# Editing an antibody Fv against a coil-containing protein

The target was a coil-containing protein, possibly a single domain of it. Its binding site combined helical surfaces, a charged loop between them and residues near both ends of the chain.

Target sequence: MRFELSQRVFRGKRMNHHQLEKDIQHLEHVISHISAEDRIPLSYWRNRIDSVSDAVRMPTQVNRIKRLNAALAALEERQKD

Starting antibody Fv: VH: QVQLVQSGAEVKKPGSSVKVSCKASGGSLSIAEVSWVRQAPGQGLEWMGWIYPLENIINYAQKFQGRVIITADESSNTAYMELNSLKSEDTAVYYCAKDDKKKSKKKGEIISIPGAIWGQGTMVTVSS VL: DIVLTQTPLSLPVSLGDQASISCRSSQSLVDSKGNNYLHWYLQKPGQSPKLLIYKASNRLSGVPDRFSGSGSGTDFTLKISRVEAEDLGVYFCSQATRDYPDTFGAGTKLELK

The two are predicted to dock like this:
Amino acid sequence: MRFELSQRVFRGKRMNHHQLEKDIQHLEHVISHISAEDRIPLSYWRNRIDSVSDAVRMPTQVNRIKRLNAALAALEERQKD
Amino acid sequence: QVQLVQSGAEVKKPGSSVKVSCKASGGSLSIAEVSWVRQAPGQGLEWMGWIYPLENIINYAQKFQGRVIITADESSNTAYMELNSLKSEDTAVYYCAKDDKKKSKKKGEIISIPGAIWGQGTMVTVSS
Amino acid sequence: DIVLTQTPLSLPVSLGDQASISCRSSQSLVDSKGNNYLHWYLQKPGQSPKLLIYKASNRLSGVPDRFSGSGSGTDFTLKISRVEAEDLGVYFCSQATRDYPDTFGAGTKLELK
């Protein structure tokens, strides 16, 4: 299955800190509710987080993205098992 | 426990449209994977499409592409299926179904059980 | 589309009999980790389908242990060790891989002789 992402929203080069904060908050909500067995593949979420990670951000956002990456990595590791 | 309650039966004329609602209680639809499945009288089950409301990701069976619109409204915790250009062969019971998510015995792990929770069904009769 | 072929289409039984229902898939339903995305439902007259077994062999909470699922890849079996009156109805297998659409077998009617 293929999920289409908005290229304009997730390209990285966005300098809008308000939109970036909303995207990070959204992903923090999502990551606590997903499973490696969901129909939406983990590669979708990997792409989503990578897109946000490429944007310019404040130091607290960097730490939150690190935590999102760790949570997703844990899910990805369970999928390999 | 999450329950899905669907809108009531409808009688429709050919060429019209129907919109069936599926309201969840006891849990949020926004984090759910919701499918729509129909069953013509005396027939088997036919998957129509699926929505993940939190990301607004939607997939339709090719047979229904262009005639079906699946949506969700987070504020009312309700999913909808609209079927357009109705024909007599669209006479069926229409079901919504969702996954059930449970915490495993391992801390922090989510187990997803697909198709665990079904609405009661909505009979749609298309006749002239 | 993935075709699921159930056999038999009708299964007459006496109460207390063992029952066995087969589901064969036109494509493999197992992933690289060994998960089989094949599920079993029971539908009683006038009711919604109810999930019994998910991912080939996992019994849903509250489903009696006389129900068991087995199989992998393309061939799957649902067994009922001692049929009770509440077990009568139509059994469907279904697949929910990430290759849409989801599909269902035609059903097996478990009925009294």

The structures were modeled, and every effect on binding is a prediction rather than a measurement. Binder residues carry HC (heavy chain) or LC (light chain), and residues without a prefix belong to the target. Numbering is sequential along each chain, with no antibody scheme applied.

In the starting model, CDR-H2 lay against a largely hydrophobic target patch formed by Phe3, Val30, Ile40, Tyr44 and Trp45. The target loop carrying Glu37, Asp38 and Arg39 met charged residues from both chains, while CDR-L1 reached the target's C-terminus.

## 1. HC E55N

Computed binding went down with HC E55N. In CDR-H2, HC Glu55 had formed a salt bridge with Arg48, hydrogen bonded to His26 and Tyr44, and rested against Tyr44 and Trp45. Asparagine is shorter and uncharged, so it probably could not sustain that network. The mutant could not be placed reliably on the target, leaving its contacts unknown, and the starting design was kept.

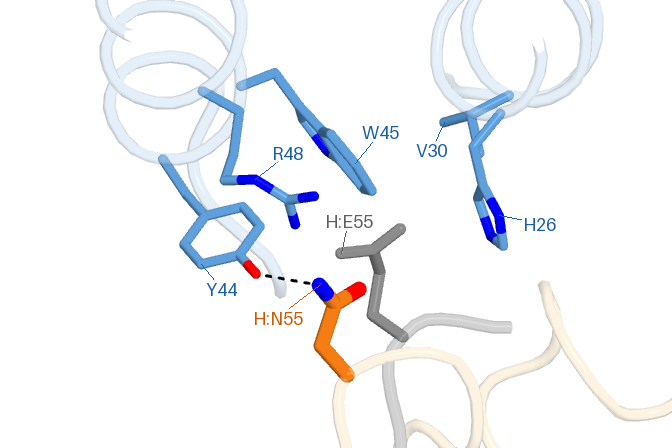
HC E55N, with the old side chain in gray, the new one in orange, and target His26, Tyr44, Trp45 and Arg48 in blue. Throughout, dashed lines are the polar contacts of just the one model drawn; the text follows the consensus of the predictions, so the two can differ.

## 2. HC E33D/E55L

The HC E33D/E55L mutant was far less likely to bind than the starting design, by the model. Leucine cannot supply the salt bridge or side-chain hydrogen bonds of HC Glu55. In CDR-H1, aspartate kept the charge of HC Glu33 but may have been too short to engage the side chain and backbone of Arg39 as glutamate had. No dependable bound structure emerged, and the loss could not be divided between the edits. Both were dropped.

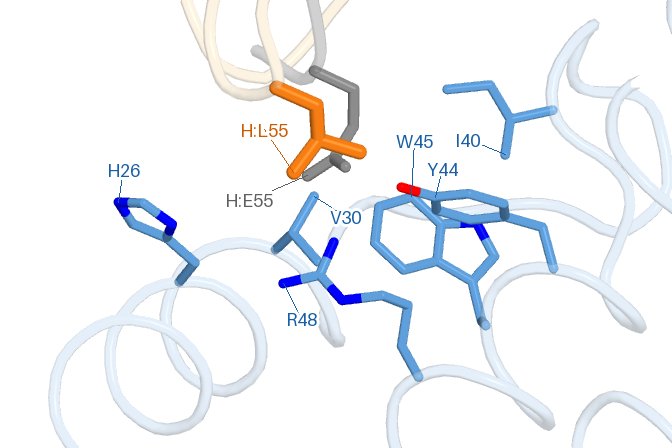
HC E55L beside target His26, Tyr44, Trp45 and Arg48.

## 3. HC Y52F

HC Y52F was predicted to be neutral. Phenylalanine sat against Ile40 and Trp45 just as this CDR-H2 tyrosine had, suggesting that the ring did the useful work and the hydroxyl added little. Elsewhere, LC Asn35 gained a hydrogen bond to Glu37, and HC Leu54 lost touch with His29. Tyrosine was retained.

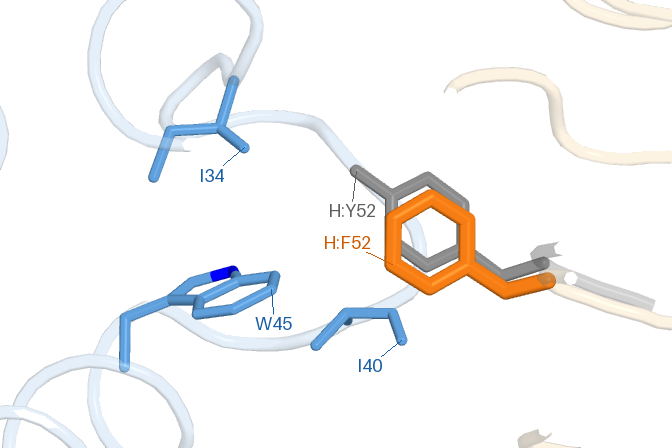
HC Y52F with target Ile34, Ile40 and Trp45.

## 4. HC N59L

With HC N59L, computed binding stayed about the same. HC Asn59 in CDR-H2 had no consistent partner at this stage, whereas leucine reached the hydrophobic ring of Phe3. CDR-L3 also gained polar contacts with Met1, Arg2 and Arg39, but the salt bridge from HC Glu33 to Arg39 disappeared. Gains and losses may have canceled, and the edit was not kept.

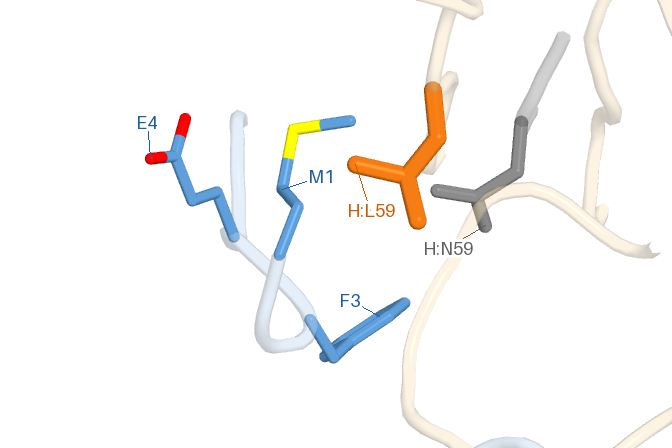
HC N59L near target Met1, Phe3 and Glu4.

## 5. LC A96Q

LC A96Q was predicted to be beneficial, and this mutant became the best design so far. Both alanine and the longer, polar glutamine only grazed Arg39 from this CDR-L3 position. Meanwhile, HC Leu54 stopped leaning on His26 and His29, and LC Arg98 lost a hydrogen bond to the Arg39 backbone. These contacts did not explain the gain.

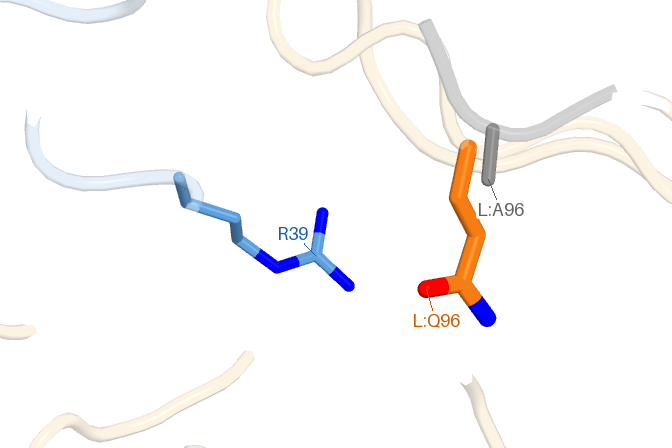
LC A96Q next to target Arg39.

## 6. HC N56D/LC K33H

By the model, HC N56D/LC K33H left the Fv about as likely to bind as the best design so far. Neither residue at HC position 56 in CDR-H2 engaged the target steadily. In CDR-L1, histidine preserved the lysine's contacts with Gln79 and Asp81, added Lys80, and hydrogen bonded to the backbone of Gln79 instead of Arg78. The target's tail therefore seemed able to accommodate a different polar side chain. Neither edit was carried forward.

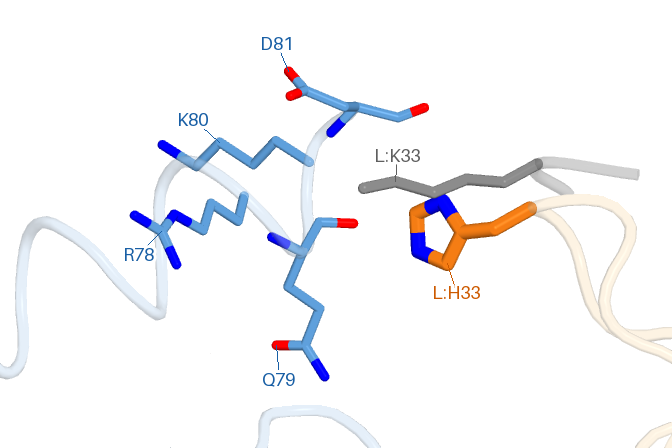
LC K33H alongside target Arg78, Gln79, Lys80 and Asp81.

## 7. HC S35A

HC S35A made little difference to computed binding. This CDR-H1 serine had only brushed Arg39, and alanine made no lasting contact, so the hydroxyl appeared dispensable in this background. LC Lys33 and LC Arg98 gained hydrogen bonds to the target backbone, while HC Ser112 lost its bond to Asp38. The edit was set aside.

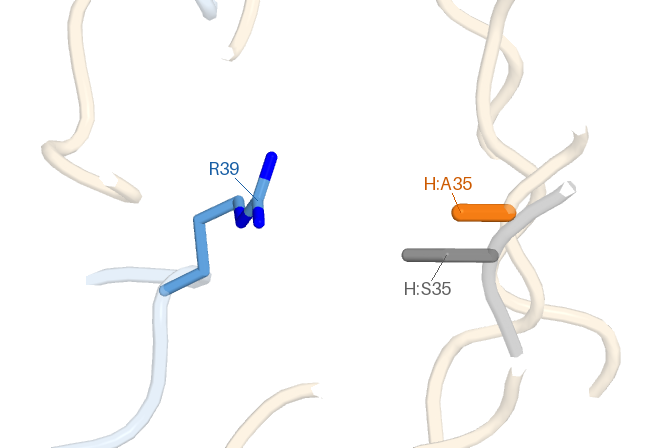
HC S35A and target Arg39.

## 8. HC I111N/LC R98Y

The pair HC I111N/LC R98Y was predicted to be neutral. LC Arg98 in CDR-L3 had hydrogen bonded to the backbone of Ala36, Glu37 and Asp38. Tyrosine gave up those bonds and lay against Phe3, Arg39, Ile40 and Pro41, so its broad ring may have compensated through packing. In CDR-H3, asparagine removed only a marginal contact between HC Ile111 and Glu37. The best design so far was unchanged.

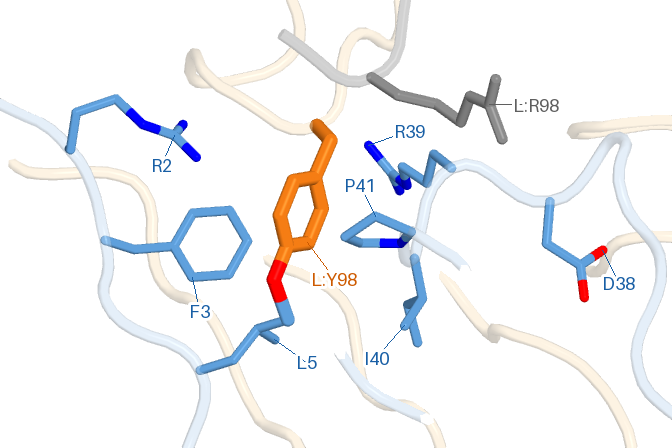
LC R98Y among target Phe3, Asp38, Arg39, Ile40 and Pro41.

## 9. HC S112V

Computed binding went up with HC S112V. The CDR-H3 serine had hydrogen bonded to Asp38, whereas valine nestled against Glu37 and bonded to it through the binder's backbone. Nearby, HC Ile110 gained contact with His33. A beta-branched side chain restricts backbone motion and adds nonpolar surface, which may have seated CDR-H3 better along the target loop. The edit joined LC A96Q in the best design so far.

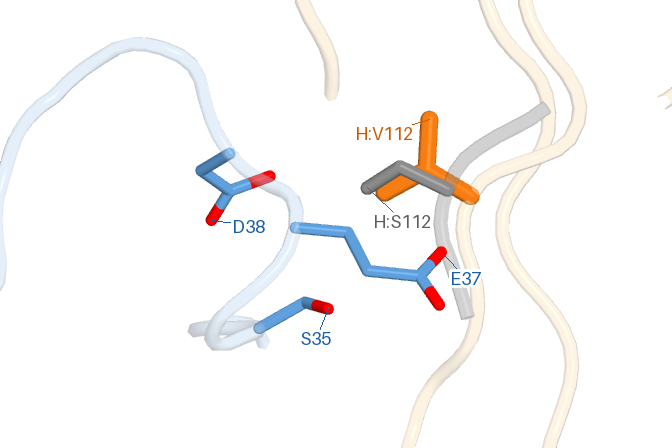
HC S112V beside target Ser35, Glu37 and Asp38.

## 10. LC K33R/Y37F

The LC K33R/Y37F mutant was about as likely to bind as the best design so far, by the model. Both edits lay in CDR-L1. Arginine stayed against Gln79 and Asp81 but lacked the lysine's hydrogen bond to the Arg78 backbone, and phenylalanine lost the tyrosine's faint contact with Glu37. HC Trp50 also parted from Phe3. None of these contacts appeared decisive, and neither edit was adopted.

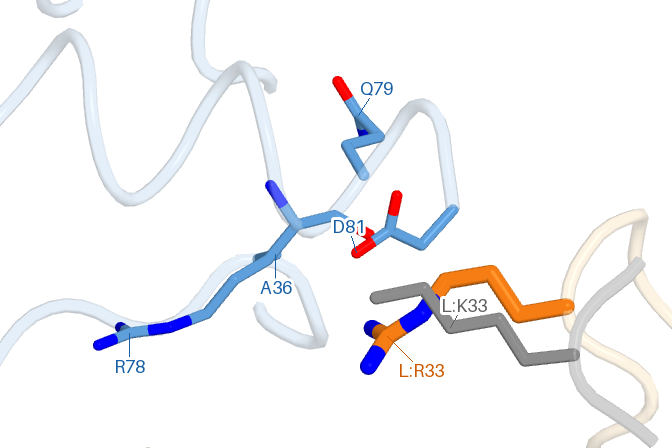
LC K33R with target Ala36, Arg78, Gln79 and Asp81.

## 11. HC S104D/LC Y37F

Computed binding held roughly level with HC S104D/LC Y37F. HC position 104 in CDR-H3 had no stable target contact as serine or aspartate, so the added charge probably lay outside the interface. Removing the hydroxyl of LC Tyr37 again cost only a glancing contact with Glu37. Both edits were left behind.

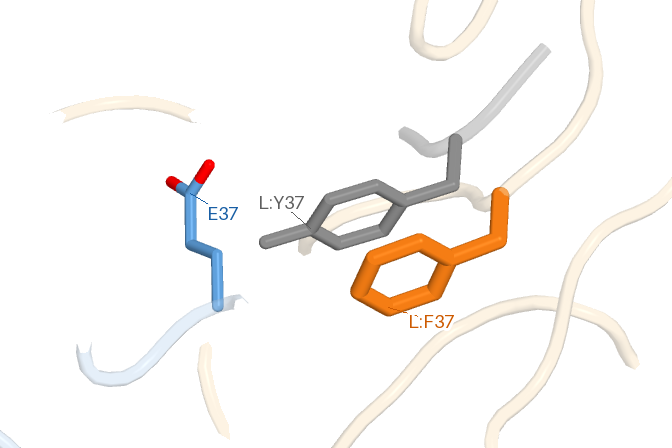
LC Y37F near target Glu37.

## 12. HC I31T/L54A

HC I31T/L54A made the Fv more likely to bind, by the model, and both edits entered the best design so far. In CDR-H1, threonine kept the isoleucine's contact with His33 and also reached Val30. In CDR-H2, alanine gave up the leucine's contact with Val30, while its backbone still hydrogen bonded to His26. Smaller side chains may have let the two loops fit this helix more comfortably, but neither edit was tested alone, so the credit belonged to the pair.

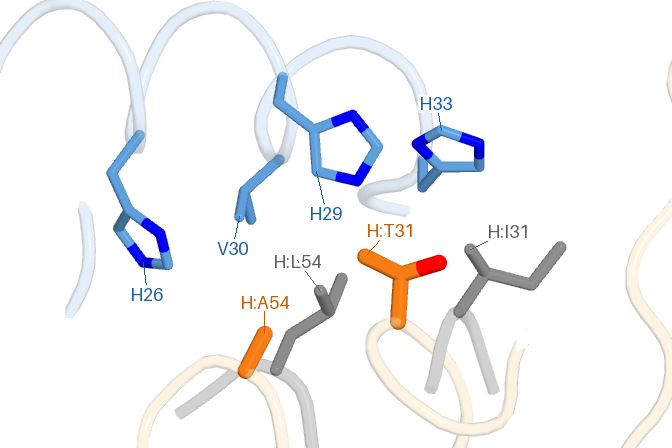
HC I31T/L54A facing target His26, His29, Val30 and His33.

## 13. HC N59R

The prediction for HC N59R was neutral. By this stage, HC Asn59 touched Arg2 and Phe3 and hydrogen bonded to the Arg2 backbone. The longer, positively charged arginine kept none of these contacts, although LC Arg98 gained packing against Asp38. Together with the earlier leucine mutant, this suggested a tolerant position, and asparagine stayed.

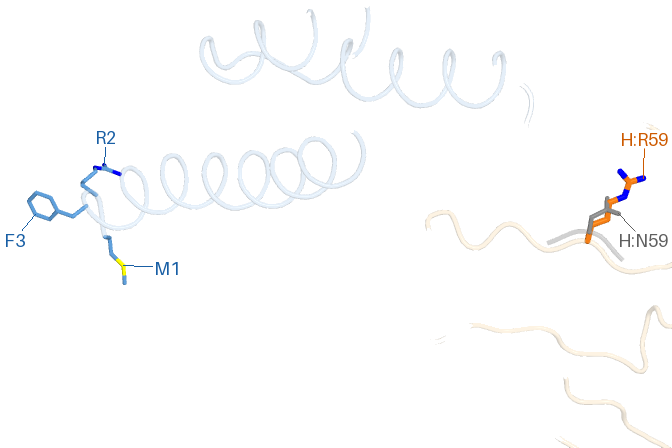
HC N59R next to target Met1, Arg2 and Phe3.

## 14. HC Y52R

Computed binding went down sharply with HC Y52R. Arginine formed a salt bridge with Asp38 and still touched Ile40, but it lost the tyrosine's contact with Trp45. Hydrogen bonds from HC Glu33 to the Arg39 backbone and from HC Glu55 to His26 also vanished, and HC Asp99 ended up near the like-charged Asp38. The new salt bridge apparently could not repay the cost of putting a charge on a hydrophobic patch and disturbing its neighbors. The edit was discarded.

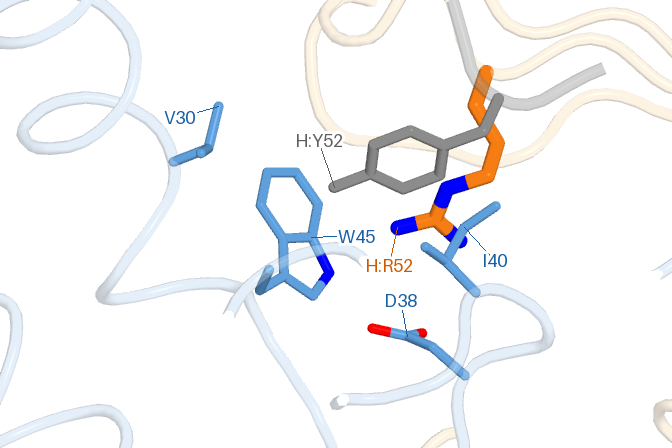
HC Y52R among target Val30, Asp38, Ile40 and Trp45.

## 15. HC Y52G/LC R98S

HC Y52G/LC R98S was predicted to be strongly deleterious. With no side chain, glycine scarcely reached Ile40 and lost Trp45. Serine made no persistent contact, whereas LC Arg98 had hydrogen bonded to the backbone of Met1, Ala36 and Asp38. Packing of HC Thr31 against Val30 and HC Trp50 against Phe3 was also lost, though new hydrogen bonds formed to Arg39 and Ile40. The missing ring was a plausible cause, but the edits were not separated, and neither was kept.

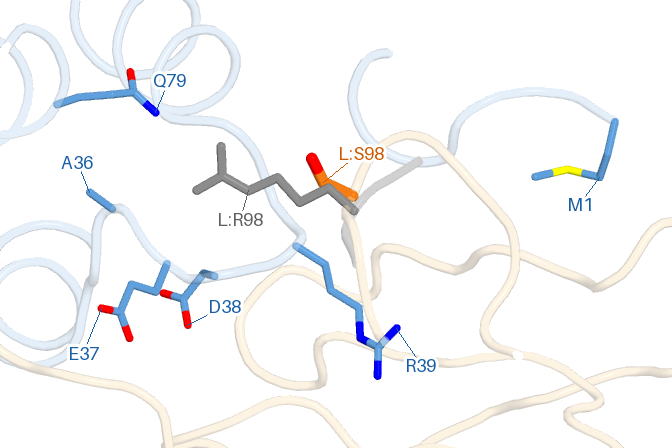
LC R98S with target Met1, Ala36, Glu37, Asp38 and Arg39.

## 16. HC Y52M/LC R98M

By the model, the HC Y52M/LC R98M mutant was less likely to bind than the best design so far. HC Met52 still touched Ile40 and Trp45, although a flexible chain may cover them less well than a flat ring. LC Met98 rested against Arg39 but lacked the arginine's hydrogen bonds to the target backbone. Either edit or both could have caused the decline, and the pair was dropped.

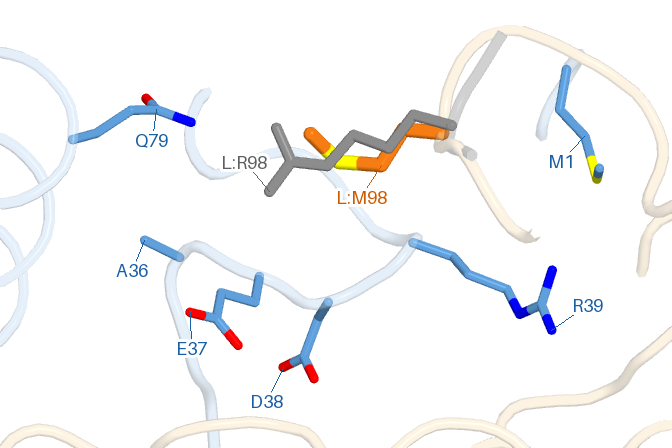
LC R98M beside target Met1, Ala36, Asp38 and Arg39.

## Final design

The best design overall came from mutant 12 and carried HC I31T/L54A/S112V with LC A96Q. Its computed binding was far above that of the starting Fv, and its interface was predicted with confidence.

Final sequence: VH: QVQLVQSGAEVKKPGSSVKVSCKASGGSLSTAEVSWVRQAPGQGLEWMGWIYPAENIINYAQKFQGRVIITADESSNTAYMELNSLKSEDTAVYYCAKDDKKKSKKKGEIIVIPGAIWGQGTMVTVSS VL: DIVLTQTPLSLPVSLGDQASISCRSSQSLVDSKGNNYLHWYLQKPGQSPKLLIYKASNRLSGVPDRFSGSGSGTDFTLKISRVEAEDLGVYFCSQQTRDYPDTFGAGTKLELK

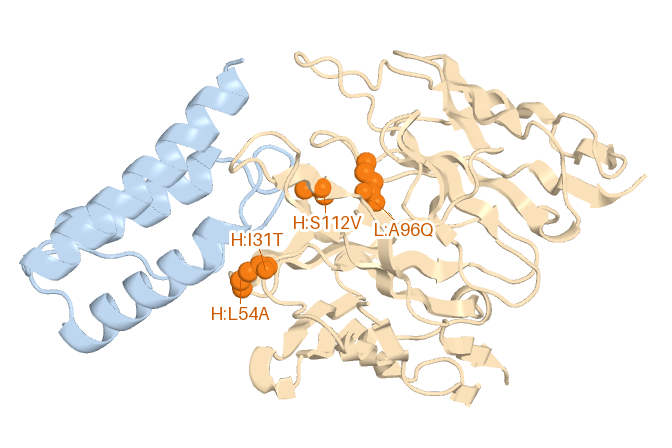
The whole final complex, with the target in pale blue, the binder in pale orange and the side chains that differ from the start as orange spheres.

## What this target wants from a binder

The predictions favored an aromatic ring at HC position 52, either tyrosine or phenylalanine, against Ile40 and Trp45, with HC Trp50 and HC Ile57 covering the adjoining hydrophobic surface. They also favored glutamate at HC position 55, whose length and charge suited His26, Tyr44 and Arg48. Around the target loop, the final model paired Arg39 with HC Glu33 and LC Asp102, Asp38 with HC Lys101, and Glu37 with LC Lys55, although none of these pairings was tested in isolation.

Predicted gains came from valine at HC position 112 against Glu37, from the smaller HC Thr31 and HC Ala54 together along the helix, and from glutamine at LC position 96, for reasons the contacts did not reveal. HC position 59 and LC position 33, near the target's termini, tolerated the replacements tried. LC position 98 accepted arginine or tyrosine, while serine and methionine appeared only in mutants that also lost the HC ring.

The predictions argued against replacing HC Glu55 with an uncharged residue or giving up the ring at HC position 52, even in exchange for a new salt bridge.